# A nanobody against archaeal ribosomal protein L30e

The target, 50S ribosomal protein L30e: MSESKSKMTLLNQNLRVLVKTGKIVMGEKNVLRNLRTGQVKLLILAGNMPAAKKAEVLHQVSLQNRKVEVFSYPGSSIDLGNQAGRPHMVSAIAVEQAGDSKILDVVKEFS

The starting nanobody: QVQLQESGGGLVQAGGSLRLSCAASGRTSGIVTMGWFRQAPGKEREFVAAILLSIGLTNYADSVKGRFTISRDNAKNTVYLQMNSLKPEDTAVYYCAAYAQVSSSSYERYWGQGTQVTVSS

In silico complex, binder last:
């Protein structure tokens, strides 16, 4: 229980630093378009993304020649939007550069 | 977690056909997409074809459209690549790939060992 809370706190801290200092794209349409540039290193998906939509997004990730890491955020699109400092839901974030955050490492070790 | 076994590679004359198979085993329930990449000598591995297992949505590299067809048998956790009108430039090691959920939050791509396809002129 305390380890789970620590992991979530670390994740959210790094999300906030990522948004402030990193190179990112937000929004499902923008993220899918951005995948084709080959610059995406990590894709973060809201935990409440409908299963059919998530499968289609993952399929598009799987077509890329370069590896794109994918992480299902354990909160909703409302929660993800809050951590991104947005007044609206955020269903997906594409990360091109982590900036000052350790987000790339944090998501790999979350599980 | 997921093991992939390719079969069906070999030597064929230009204009000929081959059918590749890839059977998945292990933790297969999390697999979202299966497909094929290839690597020719001196080149980087490149995407060939993929199928979204849930609905059968397919995608192909431009270089193989109209000649290659990917299909699935979900009951057998197997995908097939029918390769028609083969050309010498299709010569490569063909790798099966599966993209799978490995935990509640994470995903991985798995590779087979590869099968050689050689197209002679």
């Amino acid at each position: 229980m305390s380890e789970s809370k620590s992991k979530m706190t670390l994740l959210n801290q790094n999300l906030r630093v990522l948004v402030k200092t990193g190179k990112i794209v937000m929004g499902e349409k923008n993220v899918l378009r951005n995948l084709r540039t080959g610059q995406v290193k990590l894709l973060i998906l809201a935990g409440n993304m409908p299963a059919a939509k998530k499968a289609e997004v993952l399929h598009q990730v799987s077509l890329q020649n370069r590896k794109v890491e994918v992480f299902s955020y354990p909160g909703s699109s409302i929660d993800l939007g809050n951590q991104a400092g947005r007044p609206h839901m955020v269903s997906a974030i594409a990360v091109e550069q982590a900036g000052d955050s350790k987000i790339l490492d944090v998501v790999k070790e979350f599980s | 977690q997921v093991q992939l076994q390719e079969s069906g590679g070999g030597l064929v004359q230009a204009g000929g056909s081959l059918r590749l198979s890839c059977a998945a085993s292990g933790r297969t329930s999390g697999i979202v997409t299966m497909g094929w990449f290839r690597q020719a000598p001196g080149k980087e591995r490149e995407f060939v074809a993929a199928i979204l297992l849930s609905i059968g949505l397919t995608n192909y590299a431009d270089s193989v459209k109209g000649r290659f067809t990917i299909s699935r048998d979900n009951a057998k956790n197997t995908v097939y690549l029918q390769m028609n009108s083969l050309k010498p430039e299709d010569t490569a090691v063909y790798y099966c790939a599966a993209y799978a959920q490995v935990s509640s939050s994470s995903y991985e791509r798995y590779w087979g060992q590869g099968t050689q396809v050689t197209v002679s002129s």

The site comprised a target helix (K54 to L63), the following loop (Q64 to R66), a strand (V70 to S72), and nearby P74, F110 and S111. The nanobody's CDR1 and CDR2 lay against the helix, while CDR3 spanned helix and strand. Residues are numbered sequentially along each chain, without an antibody numbering scheme. All structures and binding effects described here were predicted by computation, not measured.

## Y99->R, S104->K and Y107->V

In CDR3, Y99 packed against target L58 and S62, S104 grazed S72, and Y107 lay on L58 and V70 while hydrogen bonding to S72. The first candidate scored far below the starting design and had no reliable pose. Removing both rings may have stripped cover from L58, but no single mutation could be blamed.

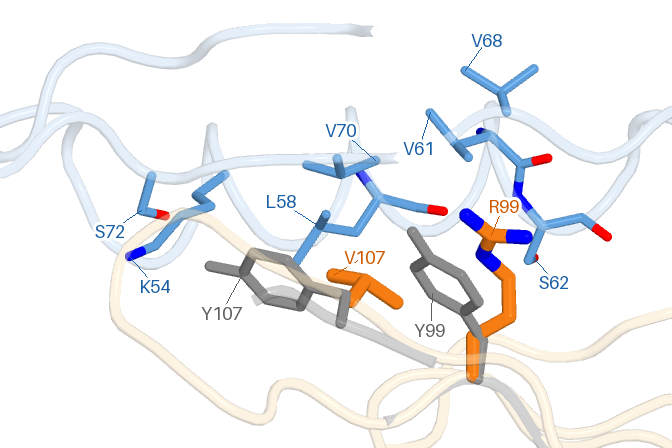
Y99->R and Y107->V overlaid on the earlier pose near target L58, S62, V70 and S72, with old side chains gray, new ones orange and target residues blue. In every panel, a dashed line is a polar contact in that particular model; a bond that most other predictions lack is treated as absent in the text.

## I51->N

I51, in CDR2, only brushed target H59. This candidate scored below the starting design. Asparagine stayed equally peripheral while contacts shifted elsewhere, suggesting that isoleucine helped support the binder's own loop.

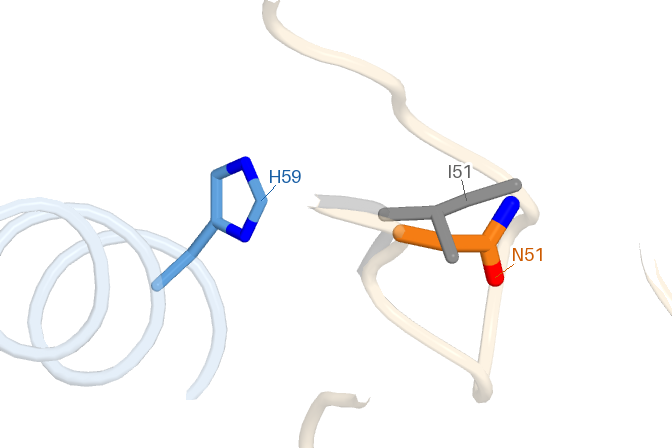
I51->N beside target H59.

## L57->I

CDR2's L57 rested on target H59. Its isomer scored below the starting design. Isoleucine hardly reached H59, perhaps because it branches closer to the backbone.

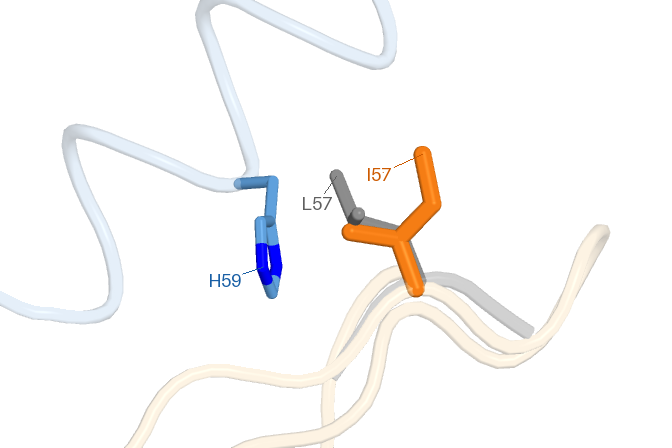
L57->I beside target H59.

## L57->K, S104->P and S105->Y

Binder L57 contacted target H59, and S104 skimmed S72. S105 packed on F71 and S72, paired backbone to backbone with S72, and hydrogen bonded to S111. Together the mutations scored above the starting design, and this candidate became the current lead.

K57 formed a salt bridge with target E56, while P104 remained marginal. Y105 kept the backbone pairing and spread across F71, P74, F110 and S111. Covering that largely nonpolar patch plausibly helped, although the three contributions were not separated.

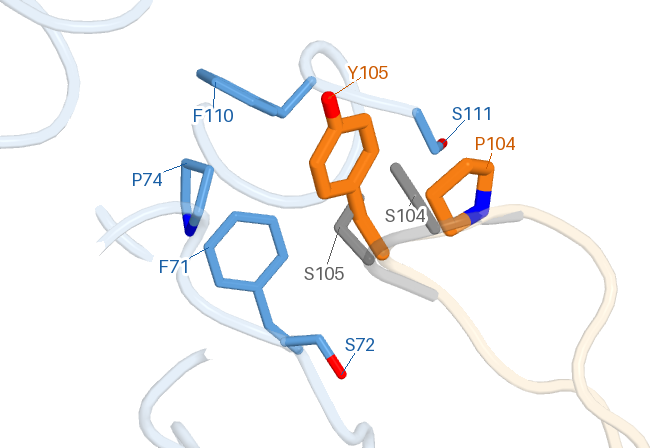
S105->Y and S104->P near target F71, S72, P74, F110 and S111.

## L52->F

In CDR2, L52 sat against target A55 and H59. Phenylalanine scored below the current lead. It touched the same residues, but binder T33 lost contacts with H59 and S62, and K57 lost packing on E56. The larger ring may have nudged its neighbors off the helix.

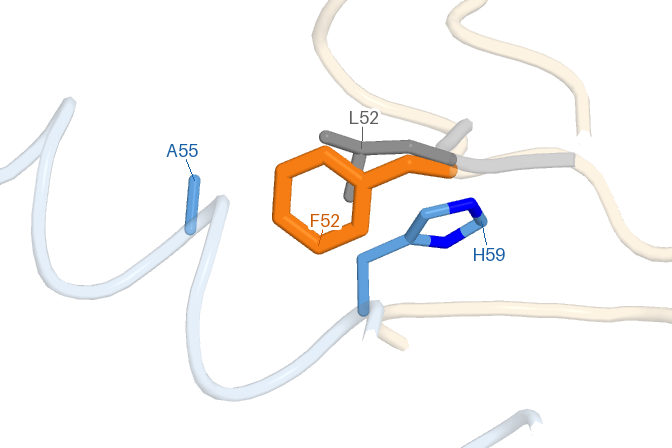
L52->F against target A55 and H59.

## L52->F, S103->F and E108->Y

L52 packed on target A55 and H59, whereas CDR3's S103 and E108 only grazed S111 and K67, respectively. The candidate scored far below the current lead, with no dependable placement. F52 had already been unfavorable alone, and the other rings may have added crowding.

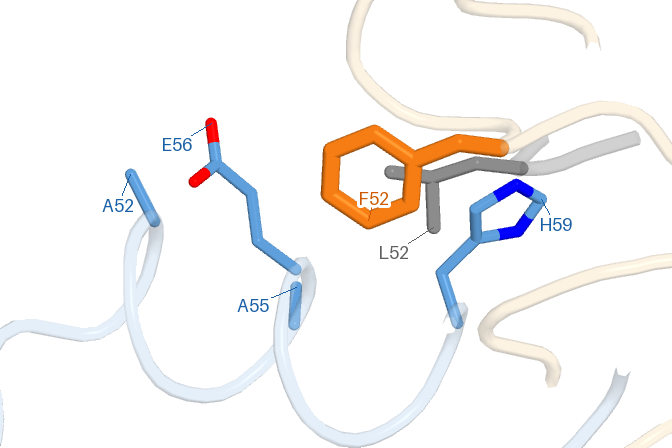
L52->F near target A55, E56 and H59.

## Y107->L

In the current lead, Y107 covered target L58 and V70 and hydrogen bonded to K54 and S72. Leucine scored far below it. L107 retained the nonpolar contacts and gained a backbone bond to V70, but lost tyrosine's hydrogen bonds. Binder Y99 also left L58, and E108 approached the like-charged target E69. A smaller side chain apparently could not hold CDR3 in the same arrangement.

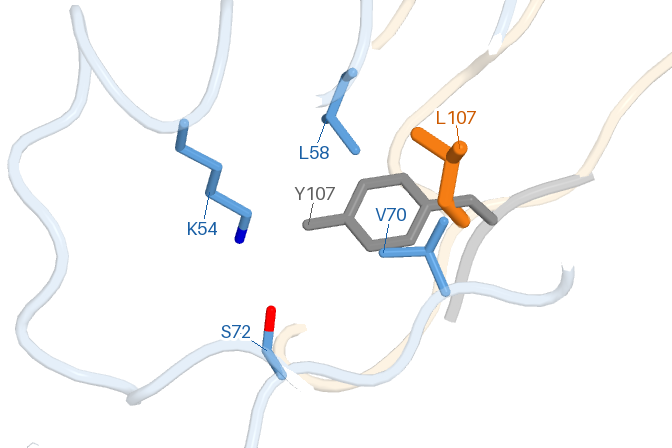
Y107->L among target K54, L58, V70 and S72.

## Y105->L, S106->D and E108->S

Y105 covered the target's F71 patch, S106 brushed V70 and S111, and E108 skimmed K67. This combination scored below the current lead. L105 touched only S72 and S111, without the backbone pairing, and neither D106 nor S108 made a lasting contact. Uncovering the patch was a plausible cause, though not an isolated one.

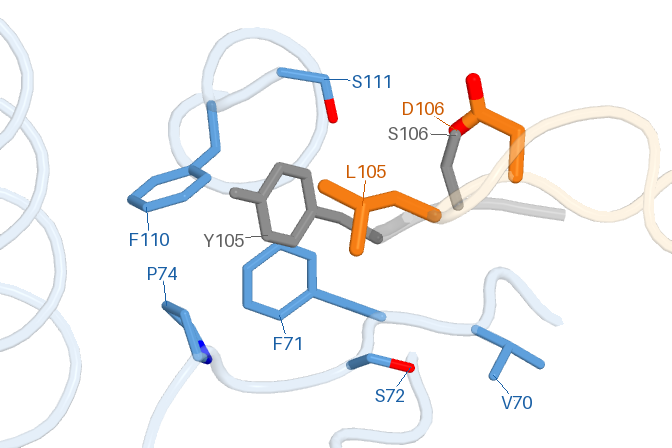
Y105->L and S106->D near target V70, F71, S72, P74, F110 and S111.

## Y107->W

Y107 lay between helix and strand, on target L58 and V70, with hydrogen bonds to K54 and S72. Tryptophan scored above the current lead and replaced it. W107 packed against all of those residues without the hydrogen bonds. Taken with the leucine result, this suggested that a broad aromatic surface mattered more here than a hydroxyl.

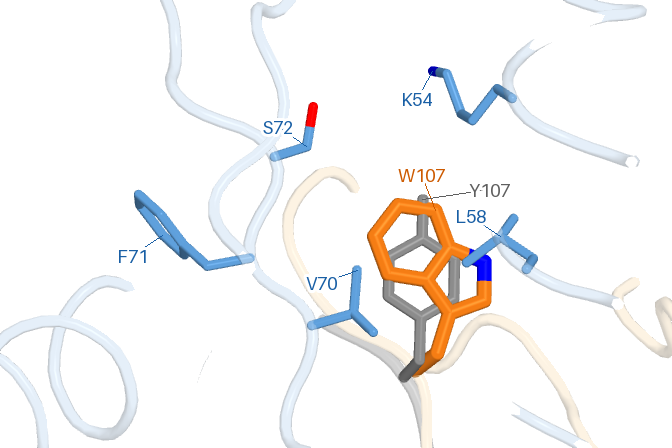
Y107->W among target K54, L58, V70 and S72.

## Y99->I

Y99 pressed on the target helix at L58, V61 and S62. The candidate scored above the current lead, so I99 was carried forward. Isoleucine kept the same partners, while framework F37 gained packing on target Q64 and N65, and some contacts of binder V32, T33 and F47 were lost. A compact hydrophobic side chain may have let the framework settle against the target loop.

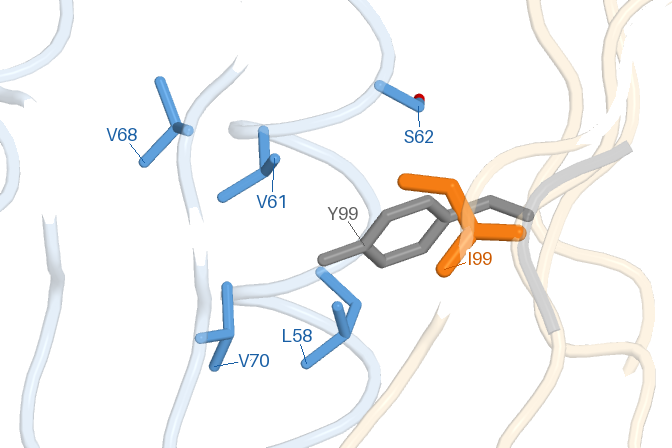
Y99->I against target L58, V61 and S62.

## L52->P, I99->Q and R109->T

L52 touched target A55, E56 and H59, and I99 touched L58, V61 and S62. CDR3's R109 hydrogen bonded to the backbone of V61 and Q64. Scoring far below the current lead, this candidate yielded no trustworthy pose. Proline could have distorted CDR2, glutamine brought polarity to a nonpolar contact, and threonine lacked arginine's reach; any of these might have contributed.

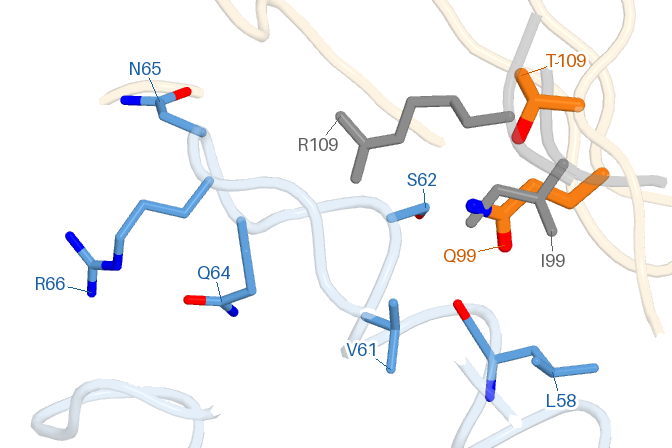
I99->Q and R109->T near target L58, V61, S62 and Q64.

## K57->L

By this stage K57 packed on target H59, with no salt bridge to E56. Restoring leucine scored about level with the current lead, which kept lysine. Leucine also packed on H59, implying that reaching the ring mattered more than charge.

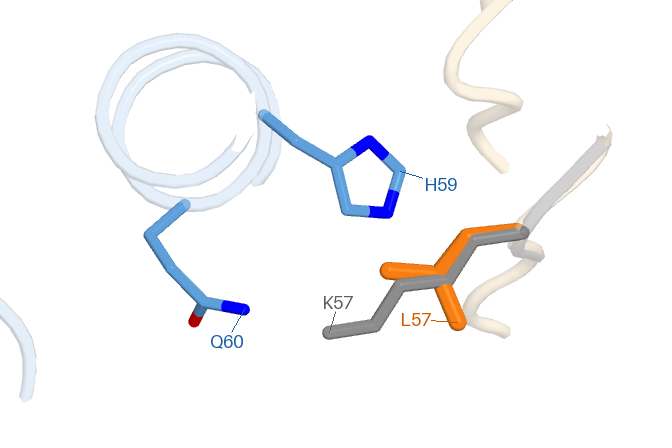
K57->L near target H59 and Q60.

## K57->P, Y105->E and S106->P

K57 lay on target H59, Y105 covered the F71 patch and paired with S72, and S106 grazed V70. The result scored far below the current lead. P106 packed on V70, but P57 scarcely met H59, E105 had no stable contact, and framework contacts with Q64 and N65 were lost. Glutamate probably suited the nonpolar patch poorly, and either proline could have bent its loop.

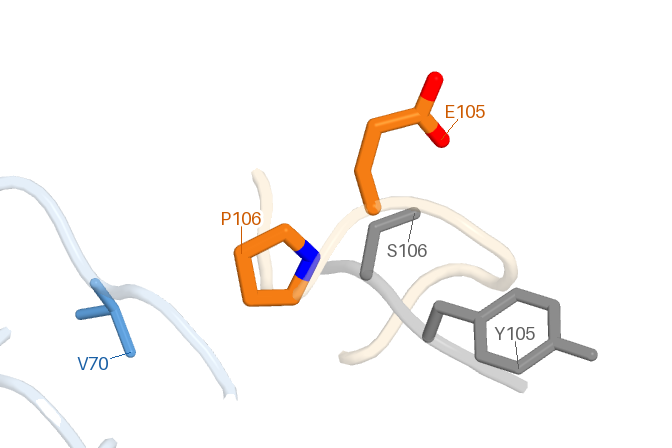
Y105->E and S106->P near target V70, with the old binder overlaid on the new pose.

## N59->R

Binder N59, in CDR2, hydrogen bonded to target H59 and packed on L63. Arginine scored much the same as the current lead and was not retained. It packed on both residues, while K57's backbone gained a bond to H59, perhaps offsetting the one lost.

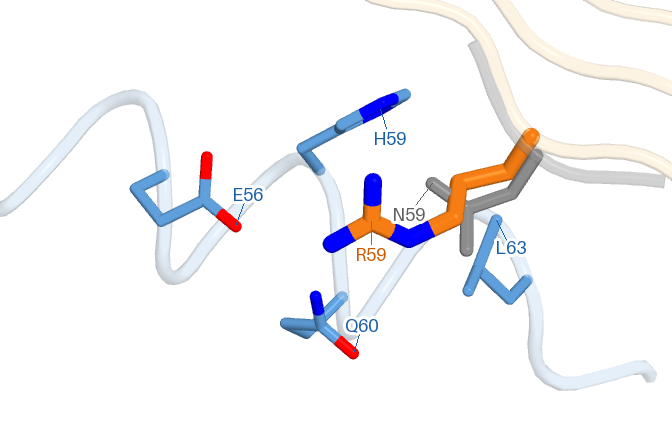
N59->R near target H59 and L63.

## I99->Y, Y105->S and E108->G

I99 contacted target L58, V61 and S62, Y105 covered the F71 patch, and E108 had no persistent partner. These two reversions plus a glycine scored below the current lead. Y99 kept the helix contacts, but framework F37 withdrew from Q64 and N65. S105 preserved the S72 pairing yet packed only on F71, and G108 made no steady contact. The decline fitted the earlier trends at 99 and 105 without separating them.

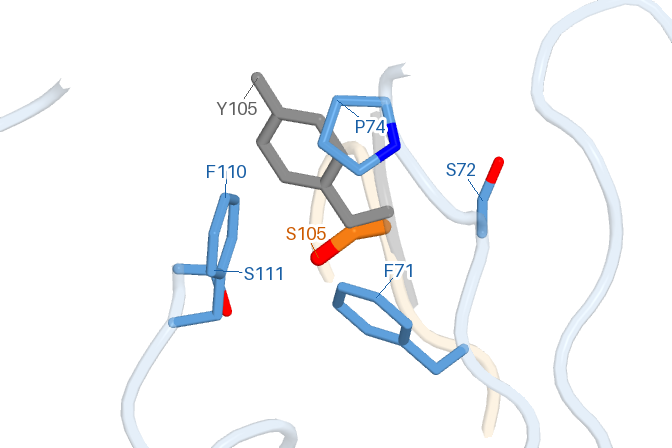
Y105->S near target F71, S72, P74, F110 and S111.

## Y105->H

Y105 lay across target F71, P74, F110 and S111 and paired with the S72 backbone. Histidine scored roughly even with the current lead, so tyrosine stayed. H105 gave up S111 but kept the rest and added a hydrogen bond to the S72 backbone. Either flat ring seemed able to cover the patch.

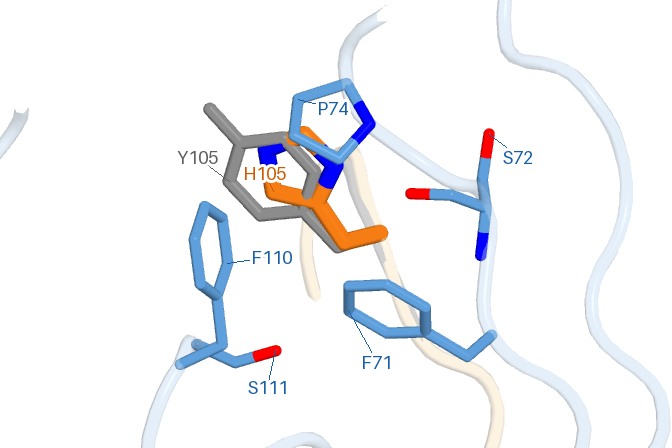
Y105->H near target F71, S72, P74, F110 and S111.

## The final design and what the target favors

The best design overall: QVQLQESGGGLVQAGGSLRLSCAASGRTSGIVTMGWFRQAPGKEREFVAAILLSIGKTNYADSVKGRFTISRDNAKNTVYLQMNSLKPEDTAVYYCAAIAQVSPYSWERYWGQGTQVTVSS

It carried L57->K, Y99->I, S104->P, S105->Y and Y107->W, scored far above the starting design, and had a confidently predicted interface.

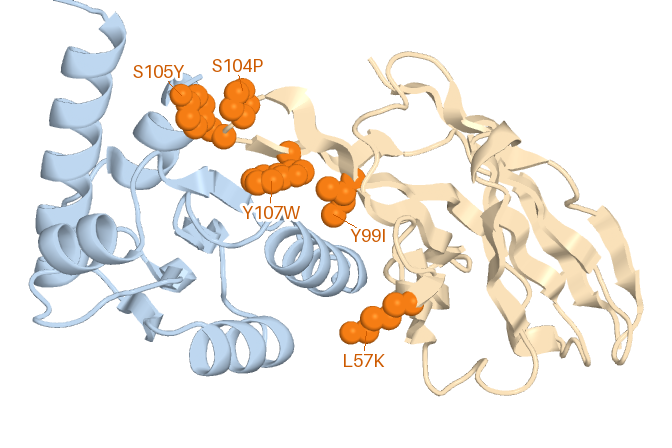
The final complex, with the target pale blue, the binder pale orange and side chains differing from the start as orange spheres.

In CDR3, the predictions favored tryptophan at 107 over target L58, V70 and S72, and compact, hydrophobic isoleucine at 99 against L58, V61 and S62. Position 105 suited tyrosine or histidine, with the ring on F71, P74 and F110 and the backbone paired with S72.

Around target H59, they favored leucine at binder 52, lysine or leucine at 57, and asparagine or arginine at 59. Binder R109's bonds to the target backbone, and framework F37, R45 and F47 against L63 to N65, completed the modelled interface, though none was tested alone.

The predictions argued against leucine at 107, phenylalanine at 52, isoleucine at 57 and asparagine at 51. Designs that gave up the ring at 105 or put a polar side chain at 99 also fared poorly, but always alongside other mutations.